# Side-chain swaps in a minibinder against a PadR-like regulator

The target is a transcriptional regulator PadR-like family protein from Chloroflexota.

Target sequence: MPRGRGPGRGAGRGGPGHGFRGGACPRRINRFLEPCLLLLLRGDASHGYNLLEALGQFGFAPGSVDASVVYRVLREMEESGWVSSCWDTAGSGPPRRVYTVTADGEGYLAAWVNDLRSTRDELEQFIAAYARQDGDRAGSDTP

Starting minibinder: SEEEEYEKYRYNFPEEAQDYIEFLLENAKNLSEEDRRKLKAIYRRIKETGELSKEDMIELLRIWRRVKAQ

Here is the predicted structure of the unmutated complex.
Amino acid sequence: MPRGRGPGRGAGRGGPGHGFRGGACPRRINRFLEPCLLLLLRGDASHGYNLLEALGQFGFAPGSVDASVVYRVLREMEESGWVSSCWDTAGSGPPRRVYTVTADGEGYLAAWVNDLRSTRDELEQFIAAYARQDGDRAGSDTP
Amino acid sequence: SEEEEYEKYRYNFPEEAQDYIEFLLENAKNLSEEDRRKLKAIYRRIKETGELSKEDMIELLRIWRRVKAQ
């Protein structure tokens, strides 16, 4: 498993309220910023100019993610070889650092997606079992 | 206007501005002593406050335009 697998989510966590601020949210997935940023960088958010806003689509409320943390994660991903960067000086404004996802970064993102699919399937299994029990109990209550 | 330019060109990451200032100080060939002093002051303010003010961002724009015009 690549280092970016979704480690240990749910393991050792109790019910609602254990380390939570009122419920499950994307930030409960350990190191989730990495795959989110990689996915965004594959699109049009290569400059970092809109990355903070774009994170909202993955459940990060406005202002909930420190810009310095996002920048540090980008630099760490570059050190890991998952992204590369250069200065874009061709634009109409001050140079911007452009991040490009590398082949290794694509592989890391794919591994993350596979792990997320497994997690989703496990959660769906739990939800389906709950719904089935409710249906059985409602059916037991009727003639 | 300065408001429109700030919104168009602002950095989302103050650390990116610091990296760019370092790049300018090391590589720009026609950077005046006054502009060098301004860049160092902006760098220091970001380091001390963790923020890049609107005023400093506008000053970065002015310096960039002087460098680009050469």

All structures and binding effects described here come from computation, not measurement.

## E16K

What E16K is predicted to do to binding is weaken it. In helix 2 of the binder, E16 lies against target Y71, W87 and R97 and hydrogen-bonds to the R97 backbone. With lysine, no reliable bound arrangement emerges. A positive charge is probably unwelcome so near target R96 and R97. The starting design remains the incumbent, the best design so far.

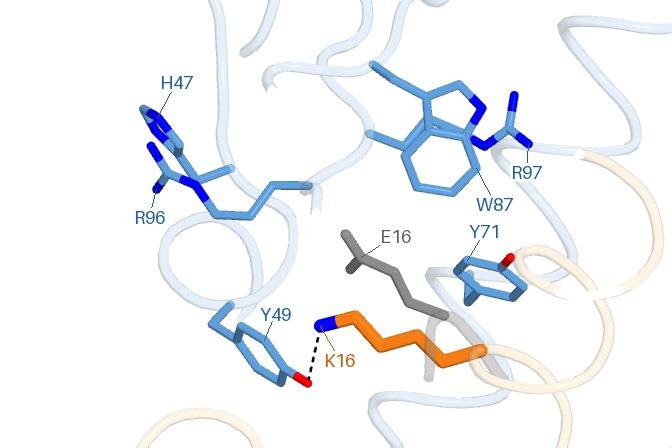
E16K near target Y71, W87, R96 and R97, with the old side chain gray, the new one orange and target residues blue. Each close-up shows one of several predicted models, with close polar atoms joined by dashes; the discussion ignores those that don't recur across predictions.

## R10K

R10K, in the binder's loop between helices 1 and 2, has a neutral predicted influence on binding. R10 makes a backbone hydrogen bond to target R96, whereas lysine only grazes that residue. Binder Y11 also loses contact with R96, while binder Y20 gains target P94. The swap preserves the positive charge, which may explain the tolerance. It is not kept.

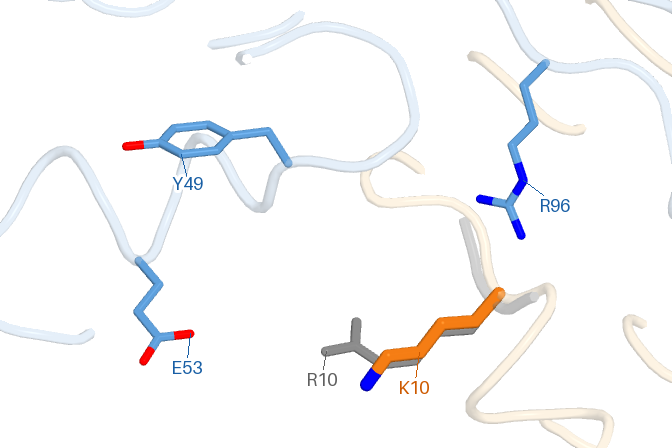
R10K beside target Y49, E53 and R96.

## F13A

With F13A, the binder is predicted to grip the target better. The loop phenylalanine touches target G48, L52, A67, V70, Y71 and L74; alanine retains only A67. Binder N12 also loses its hydrogen bond to the target Y49 backbone, and binder E15 its packing on target S68, although binder D19 now packs against target Y71.

These mostly lost contacts do not explain the gain. Perhaps the ring is too bulky for the loop to settle comfortably. F13A becomes the incumbent.

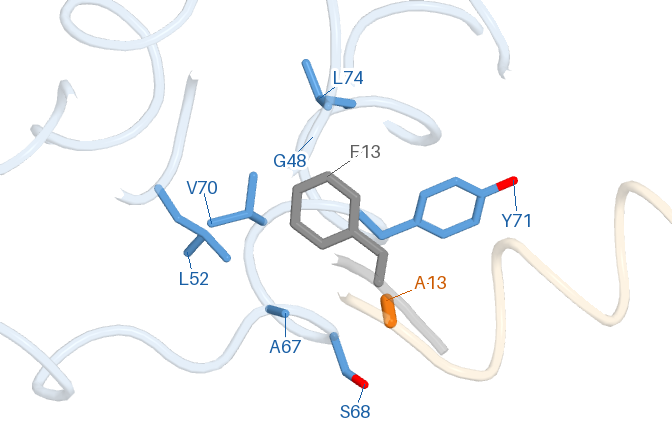
F13A among target G48, L52, A67, V70, Y71 and L74.

## E16F

One would expect the E16F mutant to bind much more weakly than the incumbent. In the F13A background, binder E16 rests on target Y71 and forms a salt bridge with target R96. Phenylalanine cannot supply that charge pairing, and the mutant has no dependable modelled placement. Removing the acid appears costly even when no positive charge replaces it. The swap is dropped.

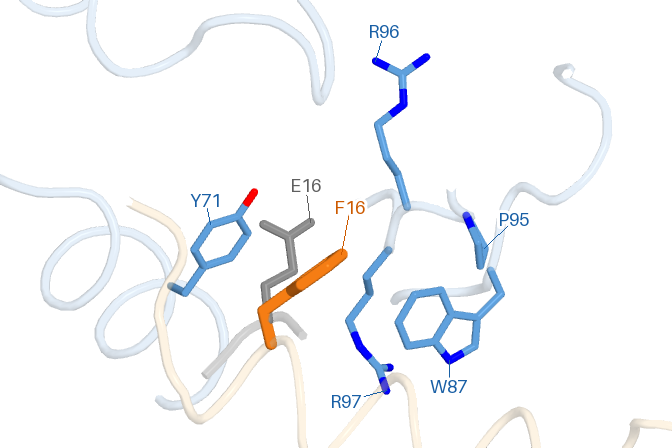
E16F near target Y71, W87, R96 and R97.

## N12Y

N12Y renders the binder less potent at binding, according to the prediction. The loop asparagine lies against target Y49. Tyrosine instead meets target P94 and R96 and hydrogen-bonds to the P95 backbone.

Meanwhile, binder Y9 in helix 1 loses its hydrogen bonds to target S92 and R96, though it now packs on R96 and binder E5 picks up S92. The new ring seems to gain contacts by disturbing a well-placed neighbor. The incumbent stands.

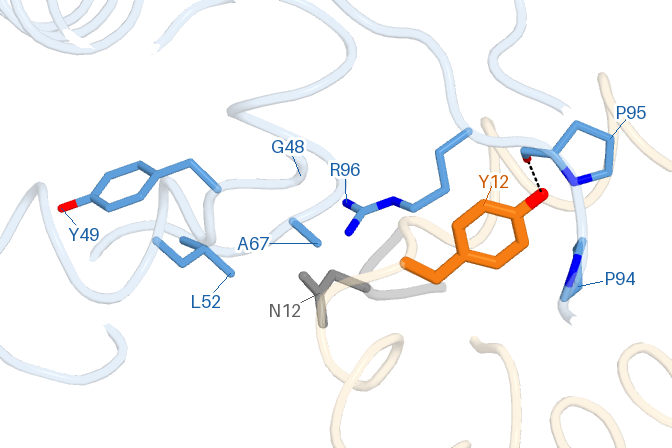
N12Y with target Y49, P94, P95 and R96.

## D19Y

Adding D19Y to the binder should make binding far weaker. From helix 2, D19 hydrogen-bonds to target Y71, packs against Y71 and W87, and forms a salt bridge with R97. The tyrosine mutant yields no trustworthy complex. A short acid evidently suits this meeting of aromatic and basic groups better than a large neutral ring, so D19 stays.

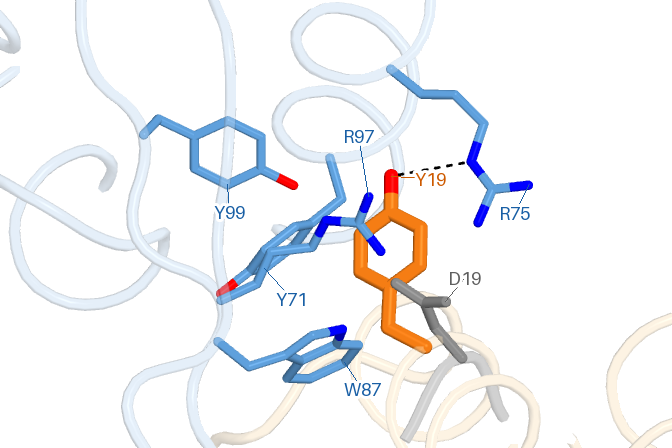
D19Y among target Y71, R75, W87 and R97.

## Q18E+F23Y

What Q18E+F23Y does to predicted binding is leave it about as it is. Both swaps lie in helix 2. Neither glutamine nor glutamate at 18 makes a lasting target contact, and either ring at 23 rests on target W87.

Nearby changes run both ways: binder W64, for example, gains target S92 but loses T89 and a hydrogen bond to the G93 backbone. The added charge and hydroxyl appear tolerated together, but neither is carried forward.

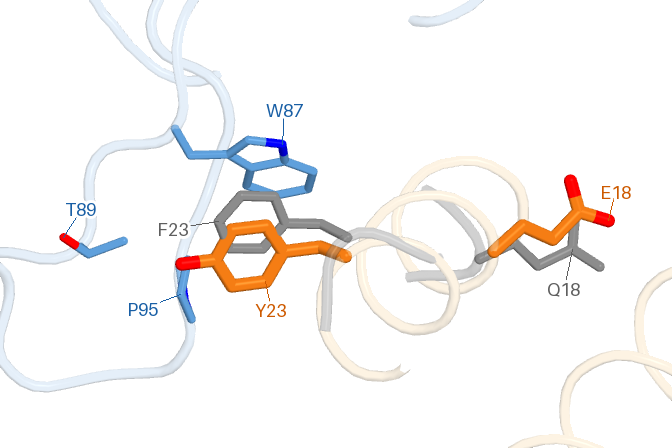
Q18E+F23Y, shown with target W87, T89 and P95.

## Y20F

Y20F, within the binder's helix 2, has a neutral influence on modelled binding. Tyrosine packs against target W87 and P95. Phenylalanine keeps both and also reaches P94, while binder D19 gains packing on target R97. In this background the ring seems sufficient without its hydroxyl. With no clear gain, the incumbent keeps Y20.

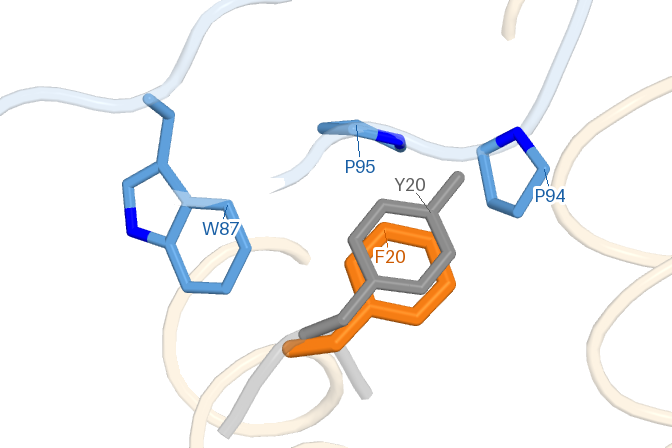
Y20F against target W87, P94 and P95.

## Y20H

With Y20H, the binder is expected to grip the target worse. Histidine still touches target W87 and P95, but binder Y9 loses its backbone hydrogen bond to target R96, and binder Y11 loses both its bond to the P95 backbone and its packing on R96. New interactions, including a salt bridge from binder D19 to target R75, do not compensate.

A smaller, more polar ring may support this nonpolar patch less well, unsettling the binder's loop. The swap is not adopted.

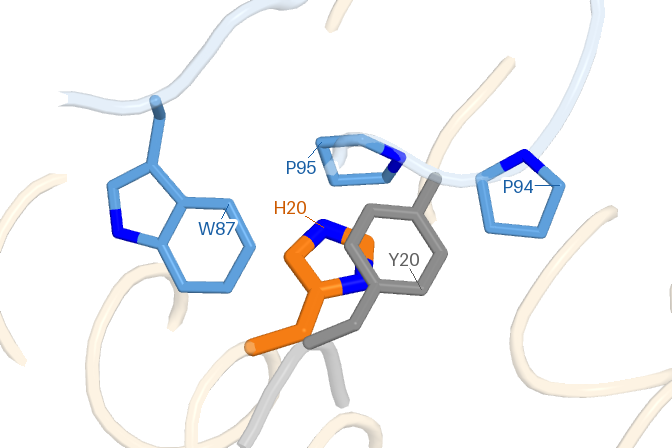
Y20H against target W87, P94 and P95.

## A13L+E16P

One would expect A13L+E16P to bind far more weakly than the incumbent. The mutant replaces the loop alanine touching target A67 and the glutamate paired with target R96, and no convincing docking is found.

Leucine restores bulk where trimming helped. Proline removes the acid and, lacking a backbone NH, may distort helix 2. Either could be responsible, and both are discarded.

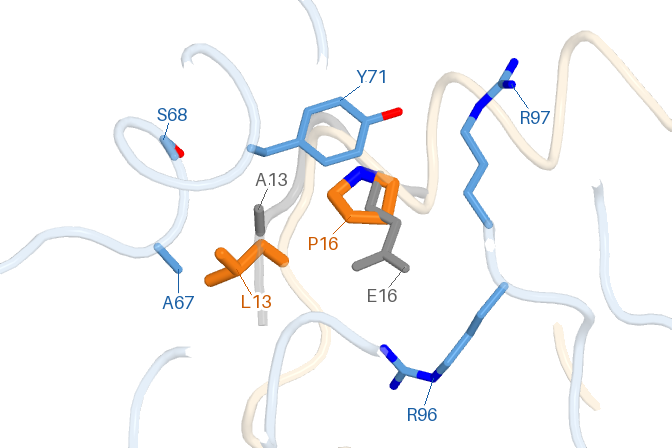
A13L+E16P laid onto the earlier design's pose, near target A67, Y71, R96 and R97.

## Y11R+E15S

Y11R+E15S renders the binder less potent in the prediction. In the loop, Y11 packs on target P94 and R96 and hydrogen-bonds to the P95 backbone; arginine gives these up and merely brushes target A67. In helix 2, serine at 15 keeps the contact with target Y71 but loses glutamate's hydrogen bond to S68. Binder Y9 also comes away from target S92 and G93.

Arginine may be a poor neighbor for R96, and serine may be too short to reach S68, but their effects cannot be separated. Neither is kept.

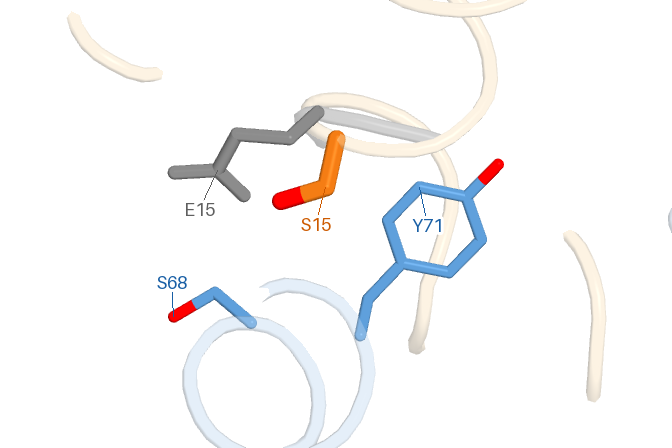
The E15S swap beside target S68 and Y71.

## E16W

Adding E16W to the binder should make binding weaker. Tryptophan preserves the packing on target Y71 but loses the salt bridge to target R96, and binder Y9 lets go of target S92 and G93. The predicted penalty is smaller than with phenylalanine, yet every replacement tried here points toward a preference for the acid. E16 is retained.

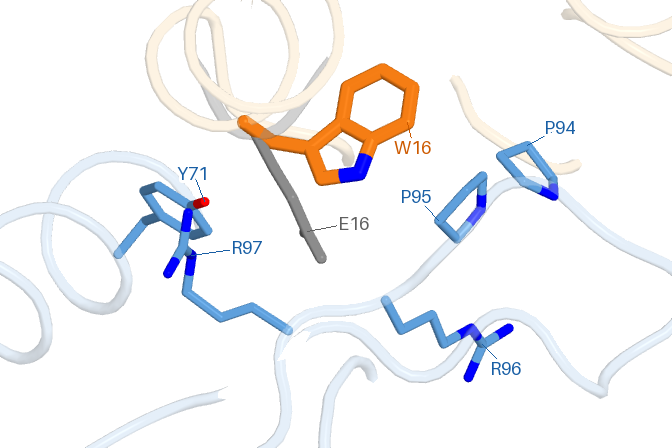
E16W near target Y71, P95, R96 and R97.

## N12P+F23V

What N12P+F23V is predicted to do to binding is strengthen it. At loop position 12, asparagine's contact with target Y49 gives way to glancing contacts between proline and target A67 and R96. Valine at 23 still touches target W87, as phenylalanine did. Binder E16 regains its packing on W87 and its hydrogen bond to the target R97 backbone.

Proline may stiffen the loop in a useful shape, or the smaller valine may let helix 2 sit better. Neither swap is tested alone, so the credit belongs to the pair. Both join F13A in the new incumbent.

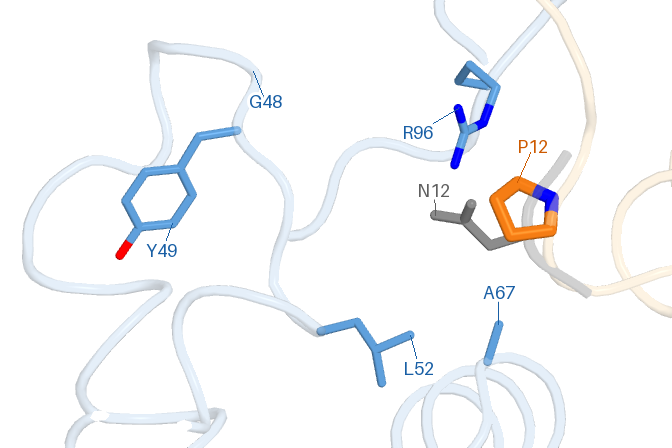
The N12P swap near target Y49, A67 and R96.

## K68V

K68V, in the binder's helix 4, favors binding in the computed comparison. Lysine hydrogen-bonds to the backbone of target A90 and G91, whereas valine has no persistent target contact. Binder M57 also loses its contact with target P94.

The contacts offer no explanation for the improvement. Possibly it helps to remove a flexible, positive side chain from beside an arginine-rich target. K68V is carried forward into the incumbent.

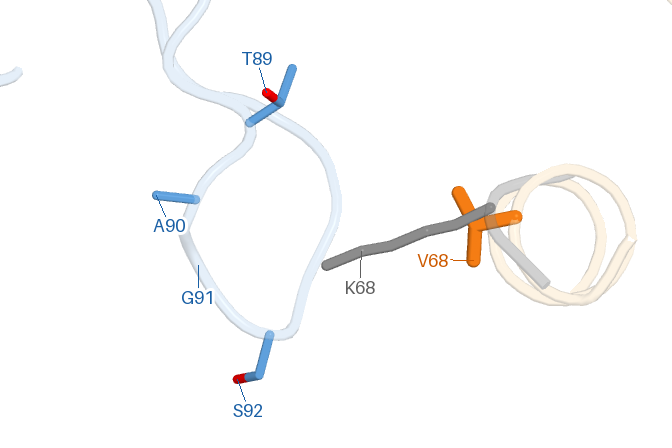
K68V beside target T89, A90, G91 and S92.

## L61W

With L61W, the binder is predicted to grip the target far worse. Leucine in helix 4 rests on target P94. Tryptophan touches both P94 and G93, while binder Y9 loses its packing on target S92. Such modest changes hardly account for so large a drop, but the bulky indole may crowd the target's S92–P95 loop. L61 stays.

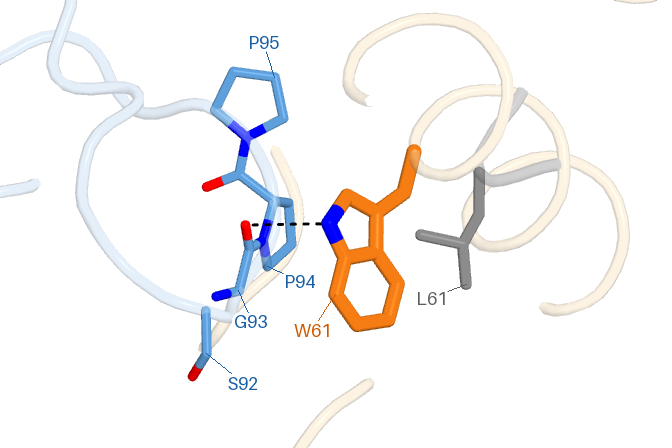
L61W against target S92, G93, P94 and P95.

## E15W

One would expect the E15W mutant to bind much more weakly than the incumbent. Binder E15 hydrogen-bonds to target S68 and packs against S68 and Y71. With tryptophan, the binder finds no credible position on the target. The indole cannot accept a hydrogen bond as the carboxylate does, and it may be too large. Loss of the S68 bond could also contribute to the earlier result with Y11R+E15S. The incumbent is unchanged.

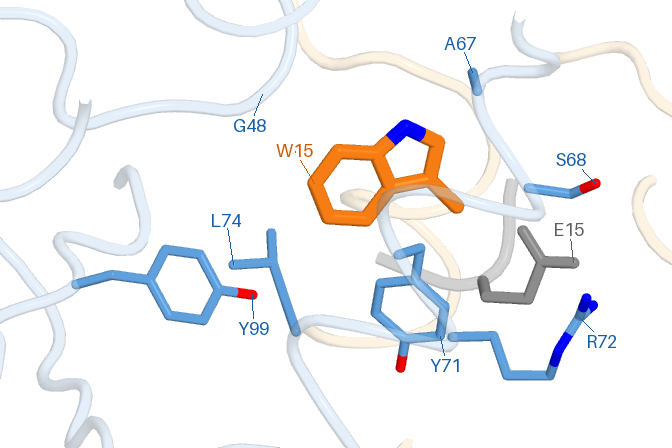
E15W near target A67, S68, Y71 and R72.

## Y20F with P12, V23 and V68

Y20F renders this incumbent less potent at binding, by prediction. Phenylalanine keeps tyrosine's contacts with target W87 and P95, but this time does not add P94. Binder P12, which touches target Y49 in the incumbent, loses that contact. Binder W64 trades packing on target S92 for a hydrogen bond to the G93 backbone.

These shifts give no clear cause. The same swap was neutral earlier, so its effect appears to depend on the surrounding sequence. Y20 is retained.

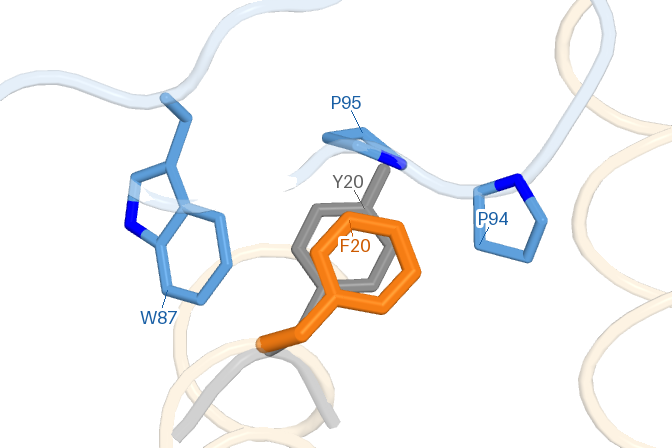
Y20F with target W87, P94 and P95.

## The resulting design

The best design overall carries N12P+F13A+F23V+K68V. Its predicted binding is far better than that of the starting design, and its interface is modelled with confidence.

Final sequence: SEEEEYEKYRYPAPEEAQDYIEVLLENAKNLSEEDRRKLKAIYRRIKETGELSKEDMIELLRIWRRVVAQ

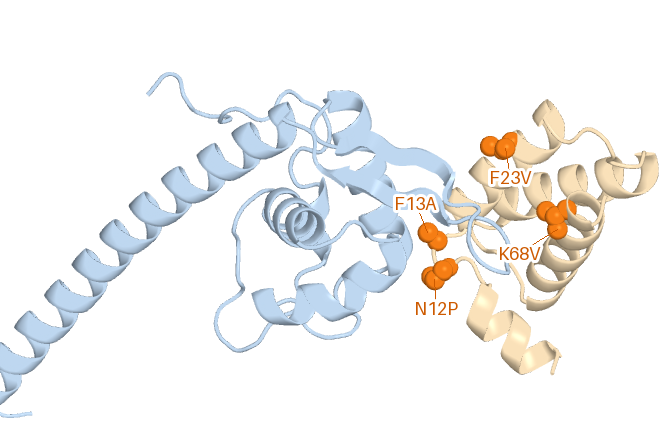
The whole final complex, with the target pale blue, the binder pale orange and side chains that differ from the start as orange spheres.

## What this target wants from a binder

The predictions favor acidic side chains at binder positions 15, 16 and 19, facing target Y71 and its neighbors. E15 hydrogen-bonds to target S68, E16 to the R97 backbone, and D19 to Y71 while also pairing with R97. Aromatic replacements fare poorly at all three positions, as does lysine at 16.

The target's S92–P95 loop is held by aromatic and nonpolar groups: binder Y9, Y11, Y20, L61 and W64. Binder Y9 and R10 add backbone hydrogen bonds to target R96. Tyrosine is the safest choice at 20, which also covers target W87, and leucine is much preferred to tryptophan at 61. Y9 and W64 are never swapped, and Y11 only in a pair, so their roles are inferred mainly from contacts.

Elsewhere the predictions favor compact side chains: alanine at 13 against target A67 and Y71, proline at 12 together with valine at 23, and valine in place of lysine at 68. They disfavor large rings at 12 and 13, and bulk added merely to touch more of the target, especially where it disturbs the hydrogen bonds of binder Y9 and Y11.